# Reading a nanobody interface on a DUF4406 protein

The surface this nanobody covers is built from helices, strands and a connecting loop, with aromatic and aliphatic side chains lying among polar ones. It belongs to a DUF4406 domain-containing protein from Sphingobacteriaceae. All structures and outcomes here are computed from models of the interface, not measured.

Target sequence: MNKPKLYISGAITGKPDLNRTKFANATKTFRDLGYIVVNPHEICYDLKEDEWNQCMRRCIIALMDCDTVILLDDWQSSTGATVEYQLAFGIGMEVFNIDLFLKCIQP

Starting nanobody: EVQLVESGGGLVRAGGSLRLSCAASLRGFTLDDISLGWFRQDPGKEREFVAAIEGAFGRTSYPDSVKGRFTISKDNARNAVYLQMNNLKPEDTAVYYCAVSLSLRARPERFRYWGQGTQVTVSS

The predicted pose of the binder on its target:
């Protein structure tokens, strides 16, 4: 069975270093397991913090090409992650909290 | 680990009401992290989806056969899931099961954790 393409969703705005380390760690974890992973910080690498609308539009386009949304533990505090969650539900994607997804894929 | 224990089943007259409870034992996560549901099964028949509630925003879903009569709810503080059943009919007679899916999408085929069940009998 082919592994789903994963989109990492979580809180960015107002977090220390925009949560870059948290996103990077999740991305590395799943890439090491053989998943194709979309990290919003990689999508928006060239955008300033005040260019949120542009970043969000790019991320939504990338999200629409994924199979599964992986929610970081702080996602509910984020307007962007909430939009991604609702969109994922609306277009039939799977959605998991990161720790529970890891439980599903462990032998 | 997920453990589910149902209670509140019994005998009730047609047109009556009954409230089922499900005590969930969850380690390392809460009811908001998962999807919860109720299913029922008559002897000799397939298990039927009855109700679901999704964790994050509490979106609920019901088949047409119970819509408007049954209500699923949850209480995070008590780690409990409920099914309020109103205007009961003899065809609602079944063993009712509480269920959990680790997916936040409450799709019937994704429910993998089950309780032992509680009998509901609706008499004419």
């Amino acid at each position: 069975m082919n592994k789903p393409k994963l989109y990492i969703s979580g809180a960015i705005t107002g977090k220390p270093d925009l949560n870059r380390t948290k996103f990077a760690n999740a991305t590395k974890t799943f890439r090491d397991l053989g998943y194709i992973v979309v990290n919003p910080h990689e999508i928006c690498y060239d955008l300033k913090e005040d260019e949120w609308n542009q970043c969000m539009r790019r991320c939504i386009i990338a999200l629409m090409d994924c199979d599964t949304v992986i929610l970081l533990d702080d996602w509910q505090s984020s307007t962007g992650a909430t939009v991604e969650y609702q969109l994922a539900f609306g277009i039939g994607m799977e959605v998991f909290n990161i720790d529970l997804f890891l439980k599903c894929i462990q032998p | 680990e997920v453990q589910l224990v149902e209670s509140g089943g019994g005998l009730v007259r047609a047109g009556g009401s009954l409230r089922l409870s499900c005590a969930a034992s969850l380690r390392g996560f809460t009811l908001d992290d998962i999807s919860l549901g109720w299913f029922r099964q008559d002897p000799g028949k397939e298990r039927e989806f009855v109700a679901a509630i999704e964790g994050a925003f509490g979106r609920t879903s019901y088949p047409d056969s119970v819509k408007g009569r049954f209500t699923i709810s949850k209480d995070n503080a008590r780690n409990a899931v409920y099914l309020q059943m109103n205007n009961l009919k003899p065809e609602d007679t079944a063993v009712y099961y509480c269920a959990v899916s680790l997916s936040l999408r409450a799709r019937p085929e994704r429910f993998r954790y089950w309780g032992q069940g509680t009998q509901v009998t609706v008499s004419s």

Numbering runs sequentially along each chain, without an antibody scheme. At the start, the binder's CDR1 meets target Asn97 and Leu100, CDR2 lies against target Trp75, Tyr85, Gln86 and Phe89, and CDR3 follows the target's loop and strand from Gly92 to Phe96. Each mutant is made from the incumbent, the best design so far, and compared with it.

## Phe57Leu

What happens when leucine replaces this CDR2 phenylalanine?

Prediction: Binding is essentially unchanged, and the incumbent stays. Phe57 packs against target Trp75, Tyr85 and Gln86. The smaller leucine loses Trp75 but keeps the others, suggesting that a ring is not essential here.

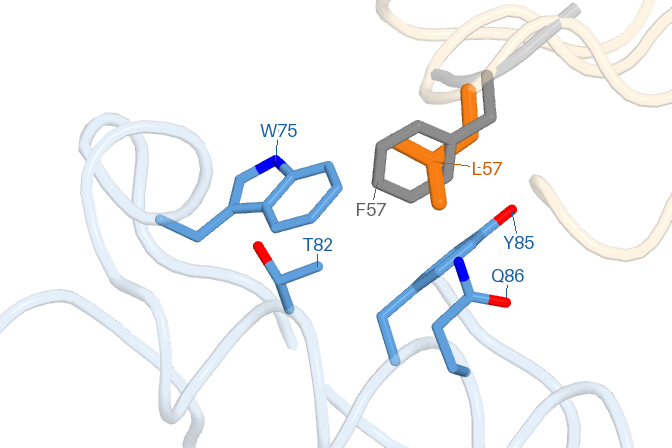
Phe57Leu near target Trp75, Tyr85 and Gln86, with the old side chain gray, the new one orange and target residues blue. These views use one predicted model apiece and draw its polar contacts as dashes; the description keeps to bonds found in a majority of the models.

## Arg59Tyr

How does tyrosine compare with arginine at this CDR2 position?

Prediction: The mutant ranks higher and becomes the incumbent. Arg59 only grazes target Gln86 and Phe89, whereas tyrosine hydrogen-bonds to the first and packs on the second. Binder Glu54 also gains a hydrogen bond to target Tyr85. These gains apparently outweigh losses that include binder Arg107's salt bridge to target Glu94.

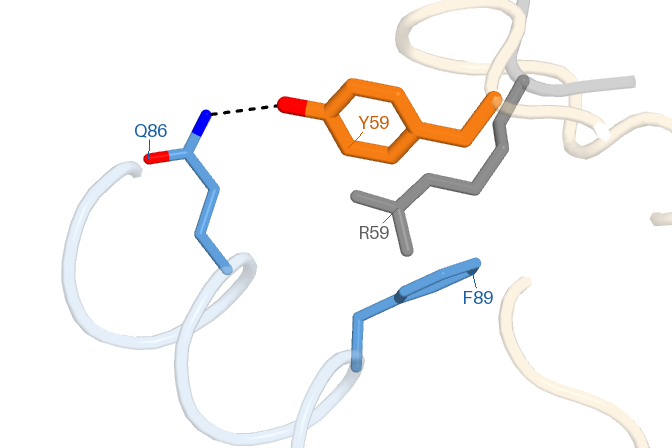
Arg59Tyr beside target Gln86 and Phe89.

## Phe57Tyr

Does a hydroxyl on this CDR2 ring matter?

Prediction: Binding is improved, and Tyr57 is carried forward. Both rings rest on target Trp75 and Tyr85, and no new hydrogen bond appears, so the contacts leave the gain unexplained.

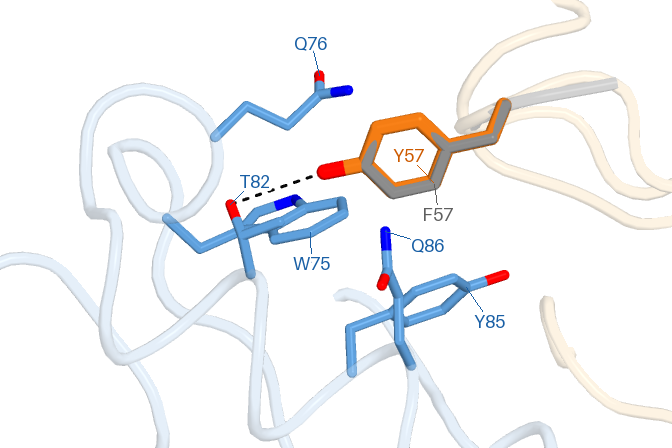
Phe57Tyr with target Trp75, Tyr85 and their neighbours.

## Leu104Phe

What does phenylalanine do in place of this CDR3 leucine?

Prediction: It ranks lower, so leucine stays. Both residues pack on target Tyr85 and Val95 and form a backbone hydrogen bond with Val95. The ring also reaches target Leu71, Phe89, Phe96 and Asn97. However, binder Glu54 loses its bond to target Tyr85, and binder Tyr57 leaves target Trp75. In this setting, the extra bulk may disturb CDR2.

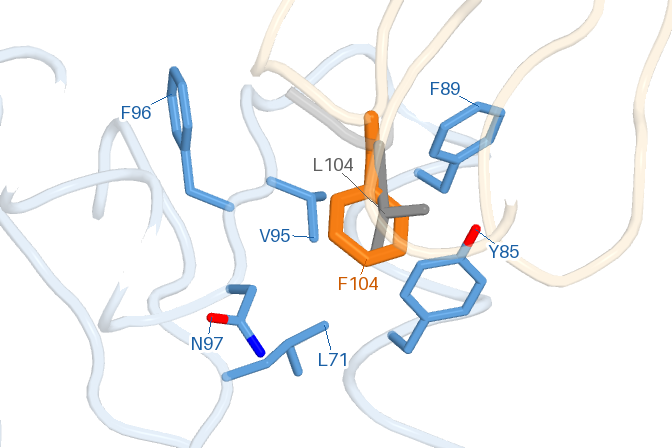
Leu104Phe among target Leu71, Tyr85, Phe89, Val95, Phe96 and Asn97.

## Arg105Thr/Ala106Arg

What follows when the arginine moves one place along CDR3?

Prediction: Binding is improved, and both substitutions enter the incumbent. Arg105 hydrogen-bonds to the backbone of target Phe89 and lies along Gly92 to Val95, while threonine makes only glancing contact. Arg106 packs on target Phe89 and Gly90, where alanine has no steady partner. Binder Ser103 trades a hydrogen bond to target Val95's backbone for one to Glu94. Neither substitution can be credited alone.

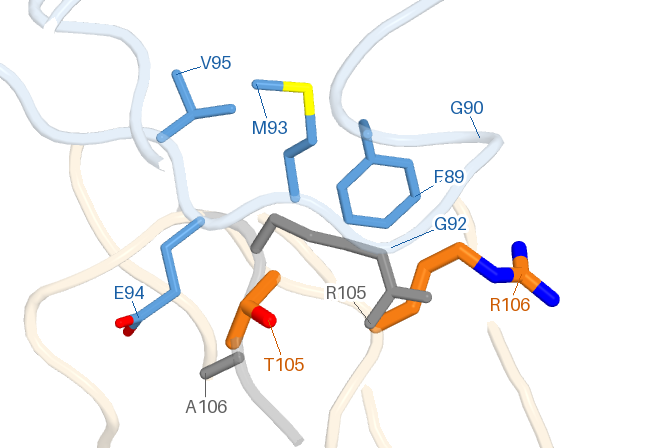
Arg105Thr/Ala106Arg near target Phe89, Gly90 and Gly92 to Val95.

## Arg106Tyr

How does tyrosine fare at this CDR3 position?

Prediction: The mutant ranks lower, and Arg106 remains. Tyrosine finds no lasting contact, giving up the packing on target Phe89 and Gly90, and binder Ser103 loses its bond to target Glu94. A long, flexible side chain may reach this part of the helix more easily than a rigid ring.

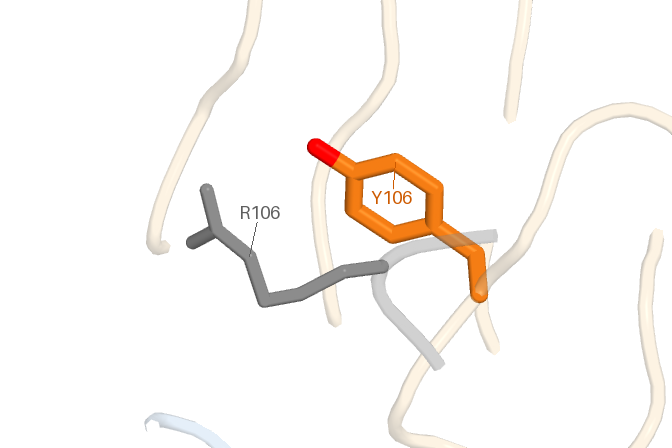
Arg106Tyr, with the old binder laid onto the new pose and no target residue close enough to draw.

## Ser103Asn/Arg106Leu

What is the effect of asparagine and leucine together in CDR3?

Prediction: Binding is reduced, and neither is kept. Asn103 still packs on target Glu94 and Phe96, but bonds to the Val95 backbone instead of Glu94. Leu106 retains target Phe89 and loses Gly90. Either change could account for the decline.

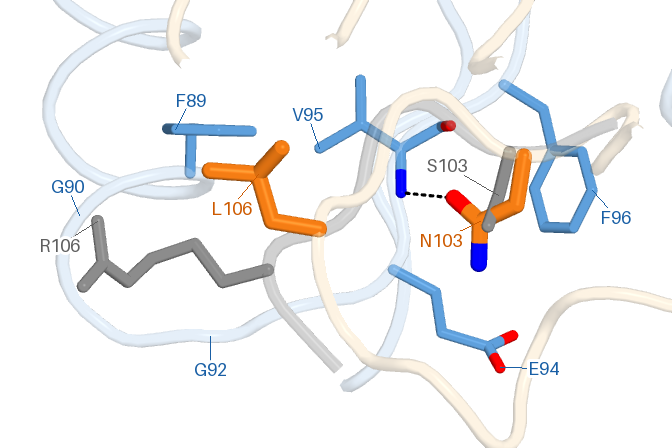
Ser103Asn/Arg106Leu near target Phe89, Gly90, Glu94, Val95 and Phe96.

## Leu104Phe

How does this substitution behave with binder Thr105 and Arg106 in place?

Prediction: This time it ranks higher and joins the incumbent. The ring keeps leucine's contacts and adds target Leu71 and Phe89, with no losses in CDR2. The altered neighbours plausibly let it settle into this hydrophobic patch. A substitution's value can depend on the loop around it.

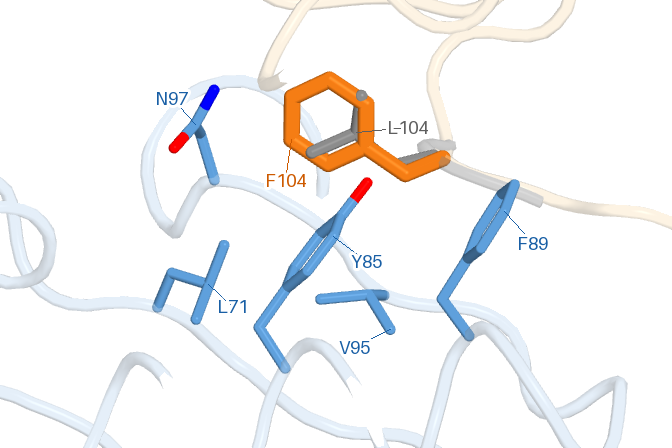
Leu104Phe with target Leu71, Tyr85, Phe89, Val95 and Asn97.

## Ser103Tyr

What happens when this CDR3 serine becomes tyrosine?

Prediction: Binding is sharply reduced, so serine stays. Tyrosine packs on target Glu94 and Phe96 but lacks serine's hydrogen bond to Glu94, and binder Arg110 stops packing on that glutamate. The site seems to suit a small donor close to the backbone.

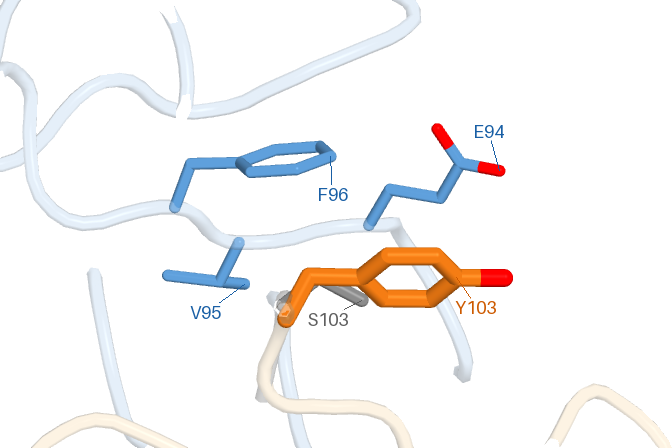
Ser103Tyr beside target Glu94, Val95 and Phe96.

## Phe104Ile

How does isoleucine compare with the ring in CDR3?

Prediction: It ranks far lower and is dropped. The backbone bond to target Val95 survives, but packing on Leu71 and Val95 disappears, as does binder Glu54's bond to target Tyr85. A short, branched side chain probably fills the patch poorly.

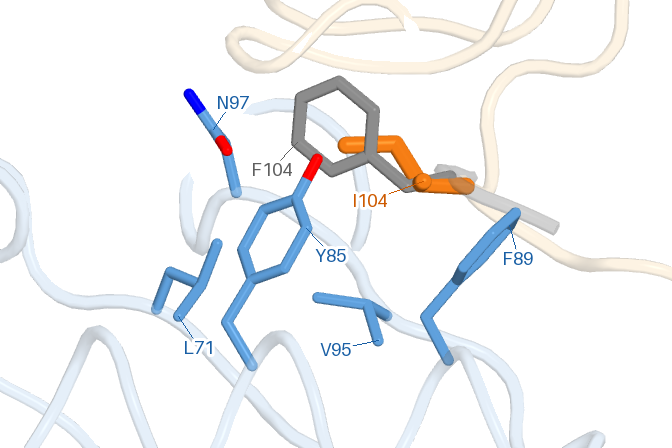
Phe104Ile among target Leu71, Tyr85, Phe89 and Val95.

## Thr105Leu

What does leucine do at this CDR3 position?

Prediction: Binding is reduced, and threonine is retained. Thr105 just brushes target Phe89 and Glu94. Leucine packs on Glu94, while binder Tyr59 loses its packing on target Gln86. A nonpolar group may be a poor neighbour for the carboxylate.

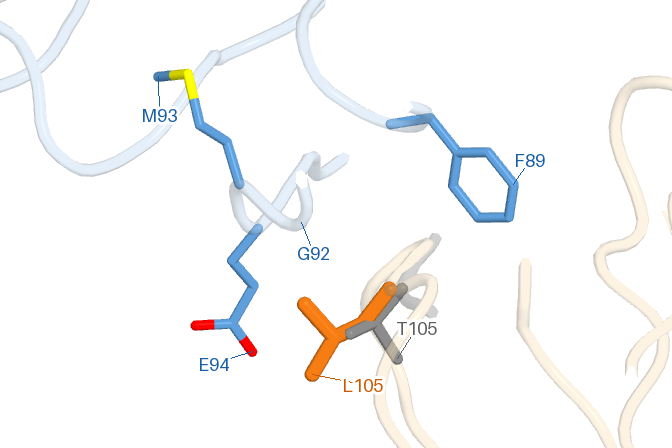
Thr105Leu near target Phe89, Gly92, Met93 and Glu94.

## Phe29Leu/Phe104Met

What comes of making these CDR1 and CDR3 residues aliphatic?

Prediction: The pair ranks lower, leaving the incumbent in place. Leu29 keeps phenylalanine's contact with target Leu100. Met104 holds target Tyr85 and Val95 but loses Leu71 and Phe89. That makes methionine the likelier cause, though it is not tested alone.

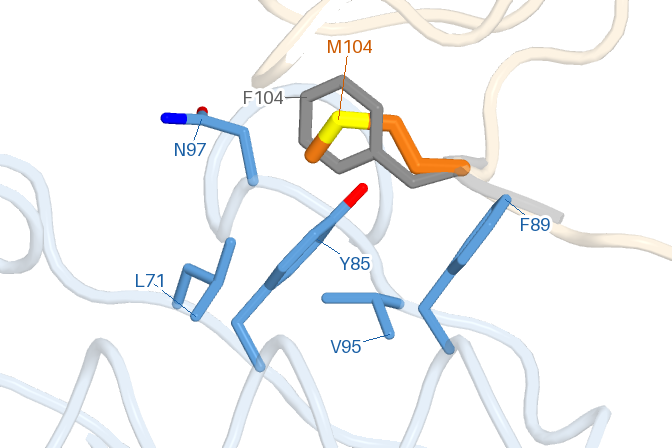
Phe104Met with target Leu71, Tyr85, Phe89 and Val95.

## Arg107Tyr

How does the design respond to tyrosine at this CDR3 position?

Prediction: Binding is reduced, so Arg107 stays. Both side chains pack on Gly92 in the target's loop, and the contacts do not account for the difference.

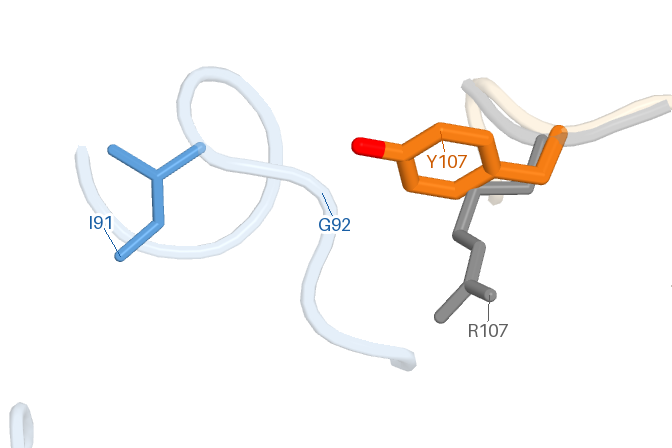
Arg107Tyr beside target Ile91 and Gly92.

## Tyr57Met

What if methionine takes this place in CDR2?

Prediction: The mutant ranks about level, and tyrosine is kept. Methionine preserves the packing on target Trp75 and Tyr85 and adds Thr82. A flexible nonpolar chain seems able to cover this surface as well as tyrosine does.

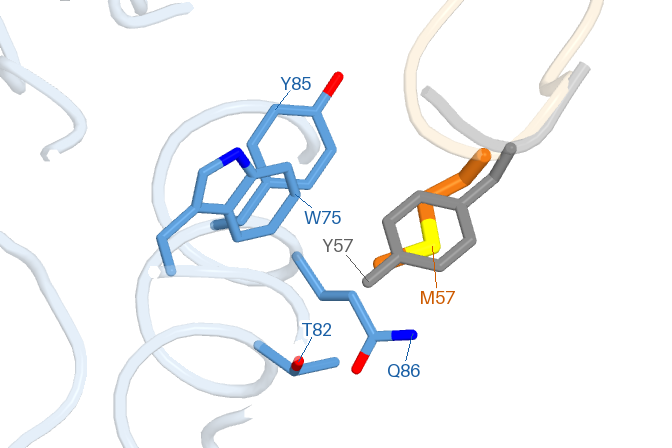
Tyr57Met near target Trp75, Thr82, Tyr85 and Gln86.

## Glu54Leu/Arg107Thr

What is the effect of replacing a charged residue in both CDR2 and CDR3?

Prediction: Binding is greatly reduced, and both substitutions are discarded. Leu54 packs on target Phe89 but cannot accept the hydrogen bond from Tyr85, and Thr107 loses target Gly92. Binder Tyr59 also parts from target Gln86, and binder Phe104 from target Phe89. The losses are widespread and cannot be assigned to one substitution.

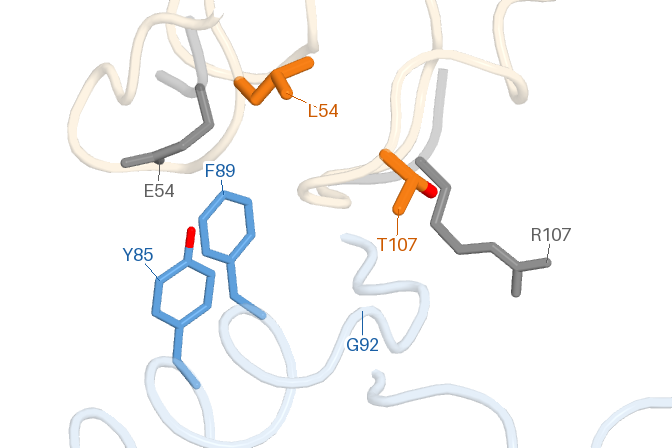
Glu54Leu/Arg107Thr with target Tyr85, Phe89 and Gly92.

## Phe104Tyr

Does a hydroxyl on this CDR3 ring matter?

Prediction: Binding is about the same, and phenylalanine remains. Tyrosine reproduces the ring's packing and adds a hydrogen bond to target Asn97. That bond may only repay the cost of taking the hydroxyl out of water.

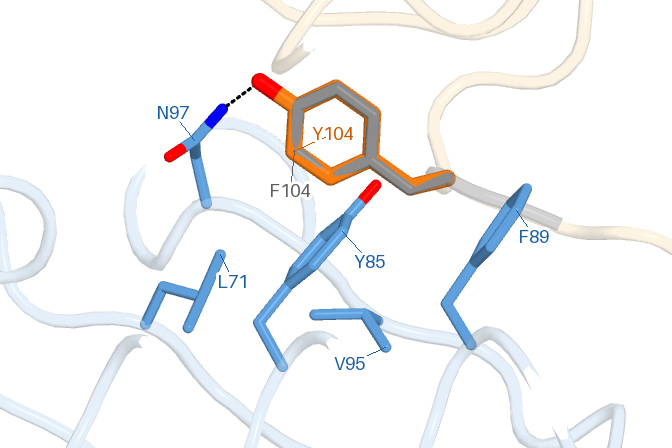
Phe104Tyr among target Leu71, Tyr85, Phe89, Val95 and Asn97.

## Tyr59His/Arg107His

How do histidines perform at these CDR2 and CDR3 positions?

Prediction: The ranking hardly moves, so the incumbent stands. His59 keeps the hydrogen bond to target Gln86 and the packing on Phe89, though it no longer packs on Gln86. His107 stays against target Gly92 and bonds to its backbone. Together, these polar rings appear to do similar work to the residues they replace.

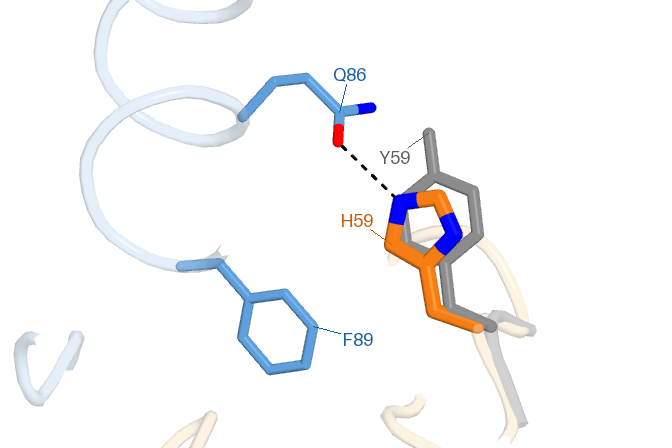
Tyr59His beside target Gln86 and Phe89.

## Thr105Asn

What happens when asparagine replaces this CDR3 threonine?

Prediction: Binding is effectively unchanged, and threonine stays. Both sit lightly by target Phe89 and Glu94, with asparagine also skimming Met93. A compact polar residue seems sufficient here.

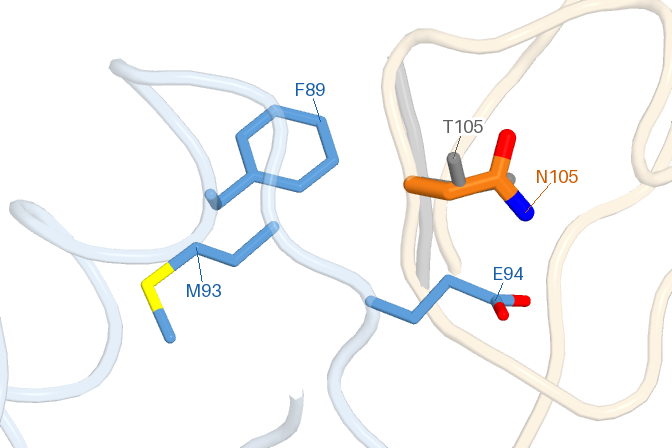
Thr105Asn near target Phe89, Met93 and Glu94.

## Tyr59Lys/Phe104Asn

How do lysine in CDR2 and asparagine in CDR3 fare together?

Prediction: The mutant ranks much lower and is set aside. Lys59 still bonds to target Gln86 and packs on Phe89. Asn104 gains a hydrogen bond to target Tyr85 but gives up packing on Leu71, Phe89 and Val95. Leaving that hydrophobic patch to a small amide is the likelier cost, although lysine may contribute.

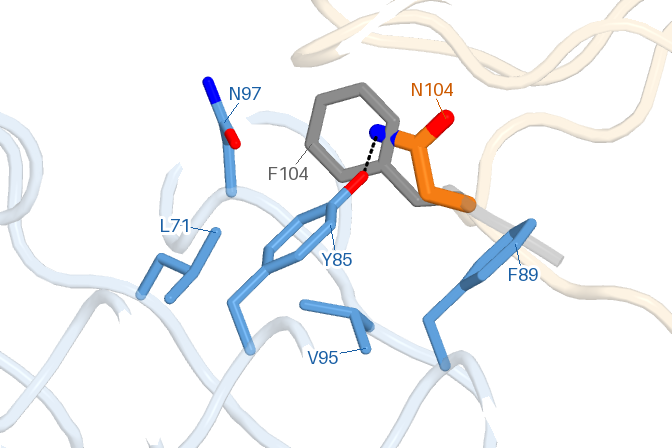
Phe104Asn with target Leu71, Tyr85, Phe89 and Val95.

## The resulting design

The best design overall carries Phe57Tyr/Arg59Tyr/Leu104Phe/Arg105Thr/Ala106Arg. It ranks far higher than the starting nanobody, and its interface is predicted with confidence.

Final nanobody: EVQLVESGGGLVRAGGSLRLSCAASLRGFTLDDISLGWFRQDPGKEREFVAAIEGAYGYTSYPDSVKGRFTISKDNARNAVYLQMNNLKPEDTAVYYCAVSLSFTRRPERFRYWGQGTQVTVSS

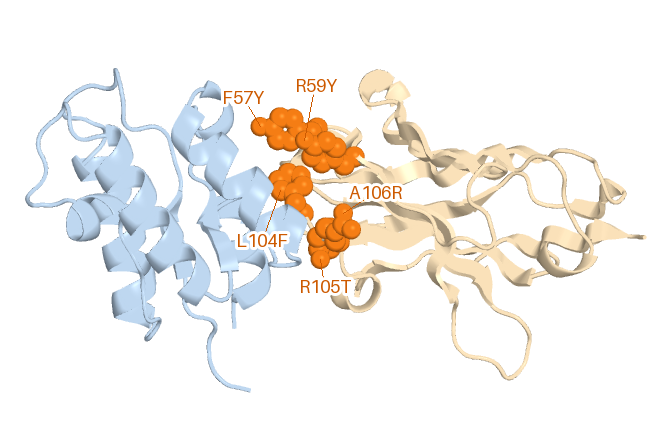
The whole final complex, with the target pale blue, the binder pale orange and side chains that differ from the start as orange spheres.

## What this target wants

The predictions favor phenylalanine or tyrosine at binder position 104, covering target Leu71, Tyr85, Phe89 and Val95 while the backbone pairs with Val95. The ring's advantage appears only with Thr105/Arg106 in place. A compact polar residue suits binder position 105, and arginine at 106 reaches target Phe89 and Gly90.

In CDR2, they favor tyrosine or methionine at 57 against target Trp75 and Tyr85, and a polar ring at 59 that bonds to target Gln86 and packs on Phe89. Binder Glu54, bonded to target Tyr85, looks worth keeping, although it is never changed alone.

Around the target's loop, the favored binder residues are Ser103, hydrogen-bonded to target Glu94, and arginine or perhaps histidine at 107, against target Gly92. Binder Arg110 supplies a salt bridge to target Glu94, though no mutant tests it.

The predictions argue against tyrosine at binder positions 103, 106 and 107, leucine at 105, and isoleucine at 104. Methionine and asparagine at 104 also look unfavorable, though each is seen only alongside another substitution.